Replacements in a minibinder against a nucleotidyltransferase domain

The target was a nucleotidyltransferase domain-containing protein from a Rhodospirillaceae bacterium.

Target sequence: MSIGELTRLDTVVQVLRAHEAALQRDGVRHVDVFGSLARGSADVRSDVDLCVELDPAARAKGFAQVGQIEDLRAQLRAIVGAPVDLVVAPVSKPDLRRHIDEDAVRAF

Starting binder sequence: MSKKEVKKIVDKYDLPKEAKEFVIELVDYSGNFSKEELKDLASSYNKKQFEKGKKWLSKPIKKYGN

Structure prediction before any mutation:
């Protein structure tokens, strides 16, 4: 990595941090980057894998949470400027949890 | 809860087959659904919410398998 230049990972992390206050007002407690971008194996066409933790009080109840999560995915896509694959913590599927645990880079 | 346990509960509610499958995968994916929250999810089915968000889980689950 050149001195004074940002990787794609660094750029995504910085833009997520720049939107931290807005995301927290919408109930997003934390955002992690994982997957190929966090591992350094992504190219410019790779989707951005994000794992979010929501405040419990901000989660919509019942089935309304399905639409809430899609709204958040669309918001994150607009922020990072690339397609987003969104995961909401906590994750119980073993392989997915392991990949997140191994790779995650905390944006905020 | 196992997928089999989730399915037994979800099958008691009147929602489309595709939506039942989605709810089973959502609860299996997340470690934080109580039995009461599952019942609330199944009993509050909303077609507009489902159509809006039905593809959300398929990408992460397909990408990482289990």
């Amino acid at each position: 990595m050149s001195i004074g230049e940002l990787t794609r990972l660094d750029t995504v992390v910085q833009v997520l941090r720049a939107h931290e206050a807005a995301l927290q007002r919408d109930g997003v407690r934390h955002v992690d980057v994982f997957g190929s971008l966090a591992r350094g194996s992504a190219d410019v066409r790779s989707d951005v894998d994000l794992c979010v933790e929501l405040d419990p009080a901000a989660r919509a109840k019942g089935f309304a949470q399905v639409g809430q999560i899609e709204d958040l995915r669309a918001q994150l896509r607009a922020i990072v400027g690339a397609p987003v694959d969104l995961v909401v913590a906590p994750v119980s599927k073993p392989d997915l949890r392991r990949h997140i645990d191994e790779d995650a880079v905390r944006a905020f | 809860m196992s997928k089999k346990e989730v399915k037994k509960i979800v099958d008691k509610y009147d929602l489309p087959k595709e939506a039942k499958e989605f709810v089973i995968e959502l609860v299996d994916y997340s470690g934080n659904f109580s039995k009461e929250e599952l019942k609330d999810l199944a009993s509050s089915y909303n077609k507009k919410q489902f159509e809006k968000g039905k593809k959300w889980l398929s990408k992460p689950i397909k990408k990482y398998g289990n």

All structures and binding effects described here were computed, and none was measured.

The first variant changed the binder from Y to N at position 29, L to K at 41 and S to N at 44. Predicted binding was greatly reduced, and the start remained the running best. Binder Y29 had rested against target V87, V91 and L96, while L41 and S44 had met target F63. No reliable pose emerged, perhaps because two hydrophobic contacts had turned polar.

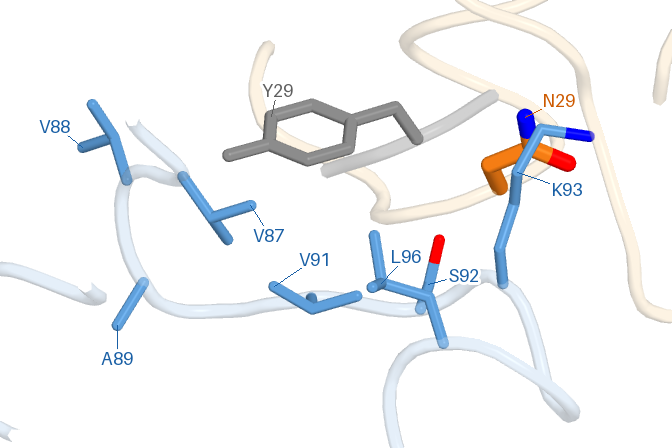
Y to N at position 29, overlaid on the earlier pose near target V87, V91 and L96, with the old side chain gray, the new one orange and target residues blue. The close-ups each come from a single predicted structure, whose polar contacts are dashed; the text goes by what most predictions agree on, which may be fewer bonds.

Next came L to M at position 41, K to R at 59 and Y to F at 64. The predicted effect was positive, making this the running best. M41 kept target G62 and F63 and added Q65, R59 touched target R73 as well as D85, and F64 added target G35 and D49 to F34, L96 and H99. Broader packing may have outweighed the proximity of two arginines, though no replacement was tested alone.

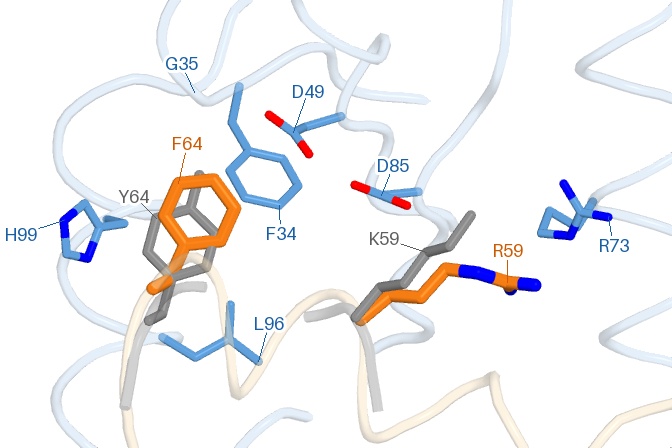
Y to F at position 64 and K to R at 59, near target F34, R73, D85 and L96.

Combining M to F at position 41, Q to N at 49 and K to R at 63 gave a predicted gain, and all three were carried forward. In a shifted pose, F41 lay against target G62, F63 and V66. N49 gave up a hydrogen bond to the target G67 backbone but contacted F63, A64 and G67. R63 lost the lysine's salt bridges to target D49 and D85, so a better fit around the target helix may have compensated.

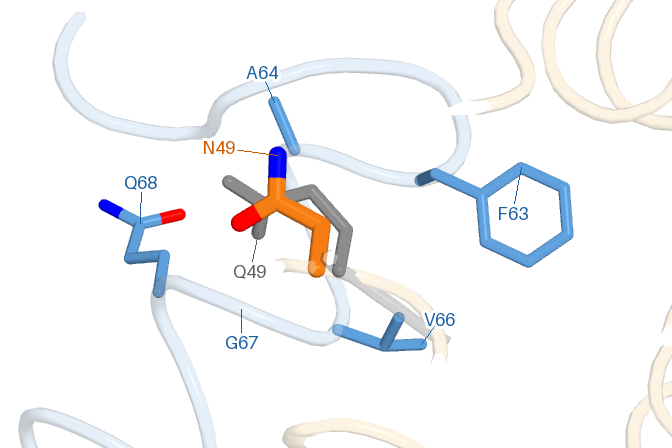
Q to N at position 49, beside target F63, A64 and G67.

With Y to W at position 29 and R to K at 63, predicted binding was improved, and this became the running best. Y29 had by now only grazed the target, whereas W29 lay against target K93 and L96 and made a backbone hydrogen bond to S92. K63 recovered the bridges to target D49 and D85. The larger ring and the restored charge pairing could each have contributed.

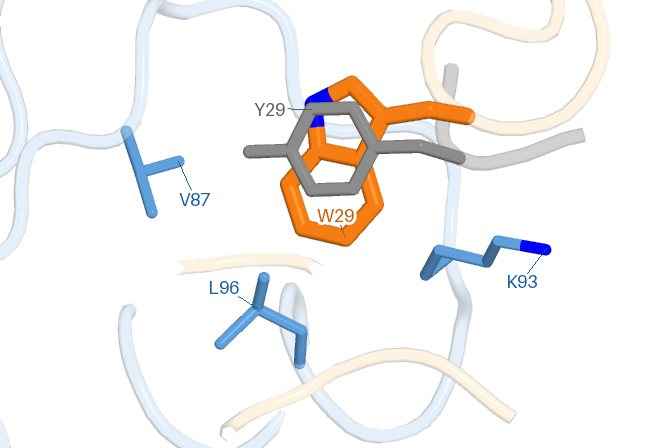
Y to W at position 29, near target V87, K93 and L96.

Replacing N with D at position 46 and K with R at 55 left predicted binding essentially unchanged, and neither was kept. Either residue at 46 only brushed target F63, and arginine preserved the salt bridge to target E70.

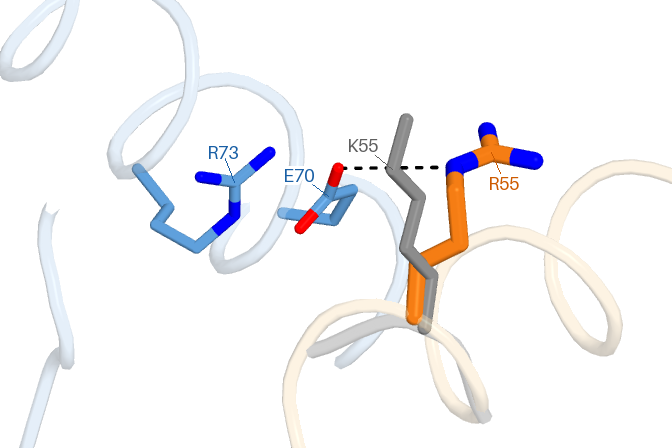
K to R at position 55, with target E70 and R73.

Pairing F to M at position 41 with K to R at 55 produced a predicted loss. M41 reached target Q65 in place of V66, and elsewhere binder D28 and W29 lost contacts with target S92, K93 and L96. Since R55 had seemed neutral in the previous variant, removal of the ring was the likelier cause. F41 stayed.

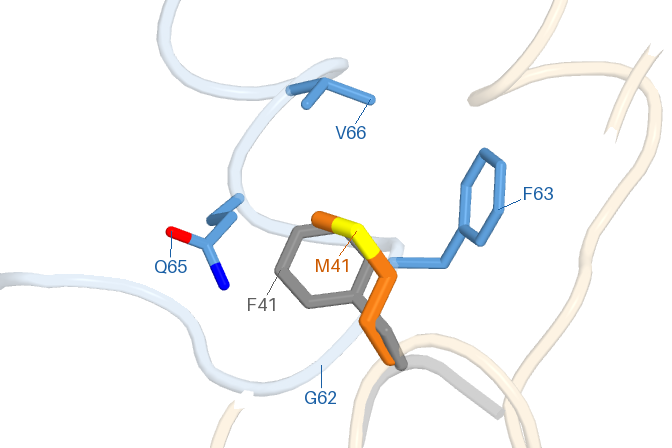
F to M at position 41, against target G62, F63, Q65 and V66.

For W to I at position 29 with N to H at 49, the predicted effect was strongly negative, and both were dropped. The binder could not be placed with confidence. Isoleucine may have covered target K93 and L96 poorly, or histidine may have fitted badly against target A64 and G67.

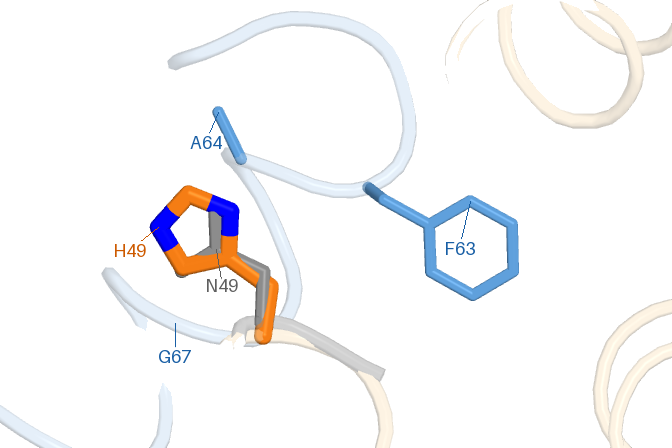
N to H at position 49, near target F63, A64 and G67.

Another variant carried F to I at position 41, Y to H at 45 and N to I at 46. It was predicted to diminish binding sharply and was discarded. Binder F41 and Y45 had both touched target F63. Disruption of that aromatic cluster was a plausible cause, although there was no dependable pose to check.

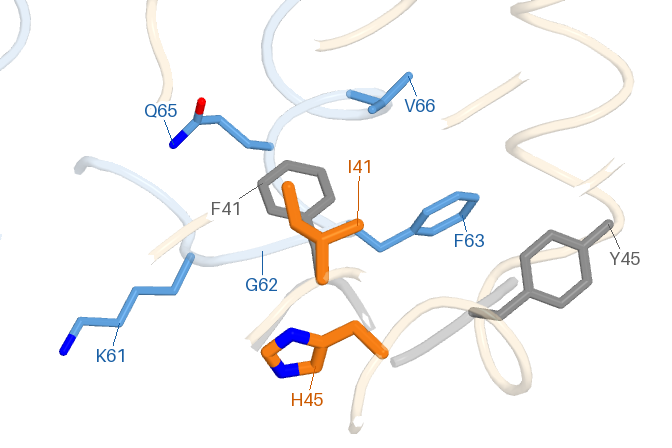
F to I at position 41 and Y to H at 45, around target G62, F63 and V66.

W to Y at position 29, K to T at 52 and F to I at 64 brought a large predicted loss, so the running best stood. The new contacts were uncertain. Threonine could not reproduce the salt bridge from K52 to target D71, and isoleucine lacked the ring that had met target F34, V87 and L96. Tyrosine at 29 had been tolerated earlier, which cast more suspicion on the other two.

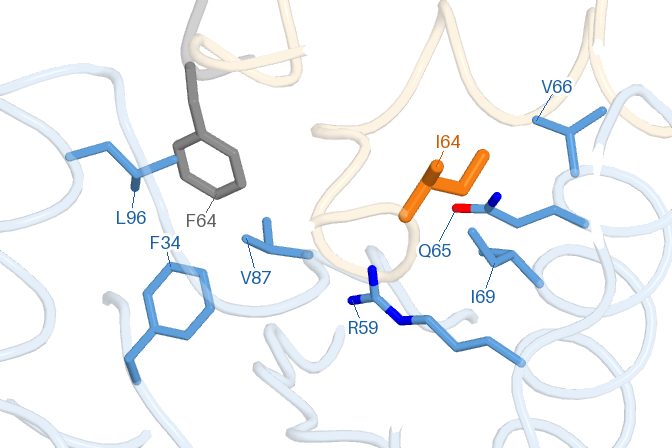
F to I at position 64, overlaid on the earlier pose near target F34, V87 and L96.

After D to E at position 40 and F to L at 41, predicted binding was reduced, and neither was retained. The longer E40 reached target K61 and G62 more fully, but L41 missed target V66, and binder D28 lost its bridge to target K93. The resemblance to the methionine variant suggested that reaching V66 helped seat the binder.

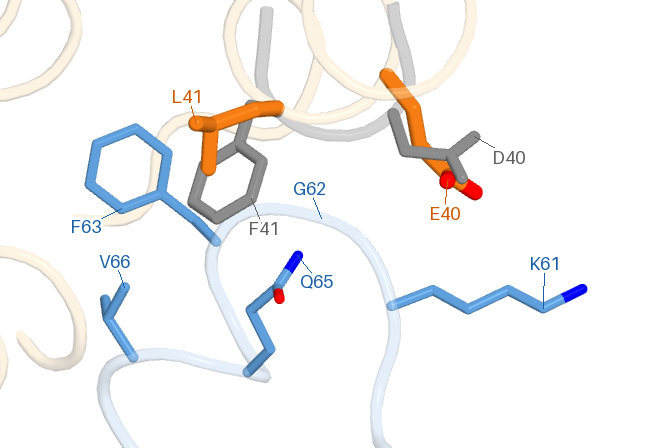
F to L at position 41 and D to E at 40, beside target K61, G62, F63 and V66.

The combination of D to T at position 40, F to I at 41 and R to K at 59 was predicted to diminish binding greatly and was set aside. Its pose was unresolved. D40 had made little contact, and lysine kept the charge with which R59 had paired with target D47 and D85. Suspicion therefore fell on the branched isoleucine, without proof.

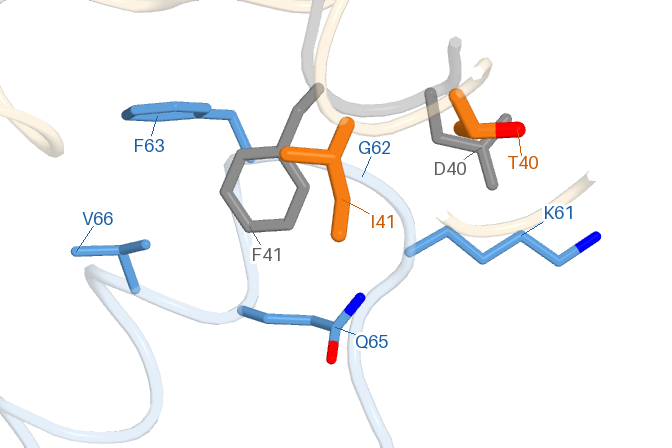
F to I at position 41 and D to T at 40, near target K61, G62, F63 and V66.

L to I at position 26, S to P at 44 and F to I at 50 had a strongly negative predicted effect and were not kept. No trustworthy complex resulted. Binder S44 had hydrogen-bonded to the backbone of target F63, and F50 had leaned on the same residue. Proline, which has neither a hydroxyl nor an amide hydrogen, probably broke that bond.

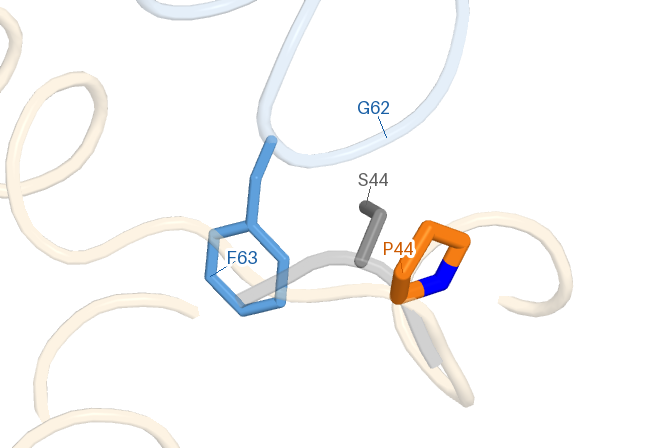
S to P at position 44, next to target G62 and F63.

The next variant had F to Q at position 41, S to Y at 44 and F to Y at 50. Predicted binding fell steeply, leaving the running best in place. All three original residues had contacted target F63. Extra polarity and bulk may have spoiled its enclosure, but the pose was too uncertain to tell.

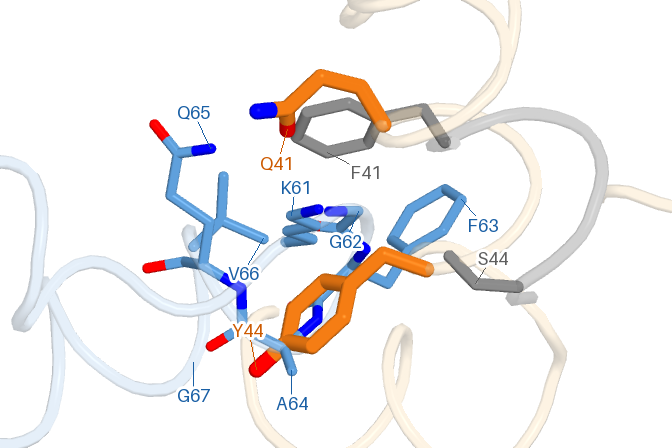
F to Q at position 41 and S to Y at 44, overlaid on the earlier pose around target G62, F63 and V66.

A to S at position 19, D to G at 28 and K to E at 63 gave a large predicted loss and were rejected. There was no reliable placement. Glycine removed the partner of target K93, and glutamate put a negative charge where lysine had bridged target D49 and D85, presumably turning attraction into repulsion.

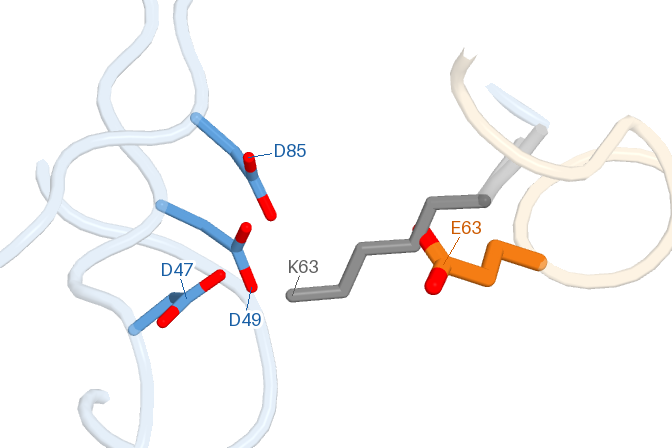
K to E at position 63, near target D47, D49 and D85.

With F to L at position 22, S to R at 30 and F to W at 41, predicted binding was greatly reduced, and the running best held. Both phenylalanines had touched target F63 and V66, and S30 had made a backbone hydrogen bond to target S92. Leucine may have been too small or tryptophan too large, though no firm pose showed either.

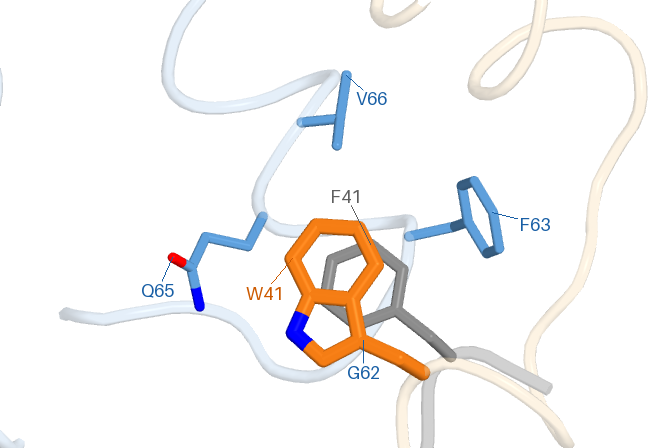
F to W at position 41, beside target G62, F63, Q65 and V66.

D to R at position 28, P to K at 60 and K to F at 63 were predicted to diminish binding markedly and went no further. K60 formed a salt bridge to target D85 and a hydrogen bond to the target L86 backbone. However, binder R28 and F63 found no lasting partners, giving up the earlier bridges to target K93, D49 and D85, and hydrogen bonds to target S92 also disappeared. The new lysine apparently could not make up for this.

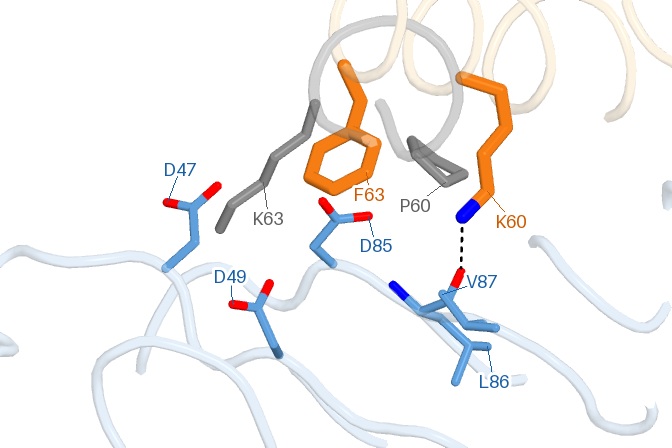
P to K at position 60 and K to F at 63, near target D49, D85 and L86.

F to L at both positions 22 and 64 caused a large predicted loss, so the phenylalanines stayed. The binder had no well-defined pose. Because leucine is also hydrophobic, ring size or shape probably mattered against target F63 and V66, against target F34 and L96, or at both sites.

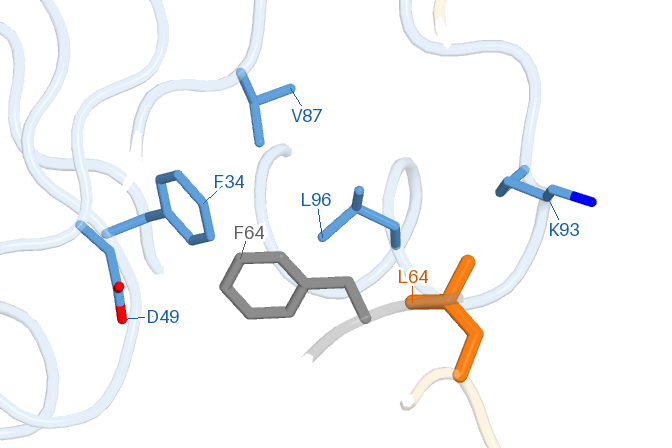
F to L at position 64, overlaid on the earlier pose near target F34, V87 and L96.

For N to S at position 49 with K to L at 55, the predicted effect was strongly negative, and neither was adopted. Serine offered less surface to target F63, A64 and G67, and leucine could not form the salt bridge to target E70. Either could have mattered, and no credible pose distinguished them.

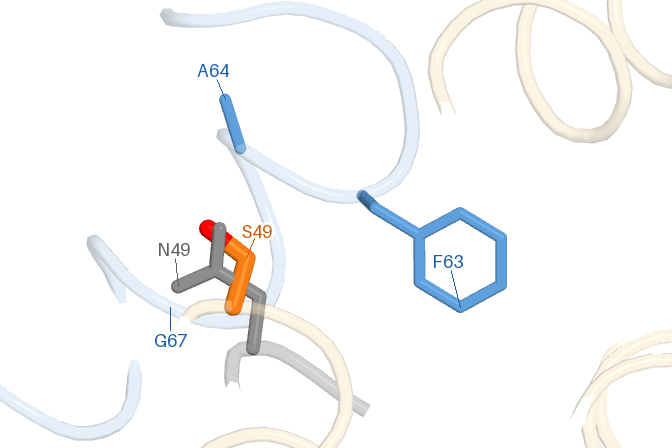
N to S at position 49, beside target F63, A64 and G67.

The overall best was the fourth variant, with a confidently modelled interface and a large predicted gain over the start. It carried Y to W at position 29, L to F at 41, Q to N at 49, K to R at 59 and Y to F at 64.

Final binder sequence: MSKKEVKKIVDKYDLPKEAKEFVIELVDWSGNFSKEELKDFASSYNKKNFEKGKKWLSRPIKKFGN

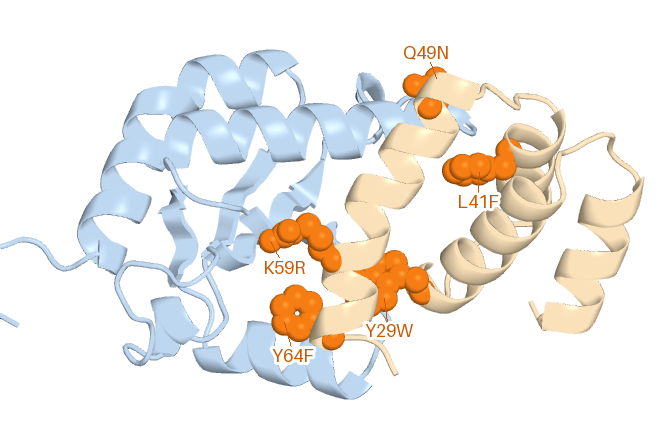
The final complex, with the target pale blue, the binder pale orange and side chains that differ from the start as orange spheres.

The predictions favored an aromatic enclosure for target F63, built from binder F22, F41, Y45 and F50, with S44 bonding to the target backbone and N49 fitting against the helix. Phenylalanine appeared to suit position 41 best, reaching target V66 where leucine and methionine did not. Binder rings were also favored at W29 and F64 around target L96, while W56, which was never varied, lay against target V66 and I69.

Around these, the predictions favored complementary charges: binder D28 for target K93, K52 for target D71, lysine or arginine at 55 for target E70, and R59 and K63 for target D47, D49 and D85. They disfavored variants that exchanged the rings for aliphatic or polar side chains, put proline or a bulky residue at 44, or removed or reversed those charges. Because the replacements always came in groups, each preference at a single position remained an inference.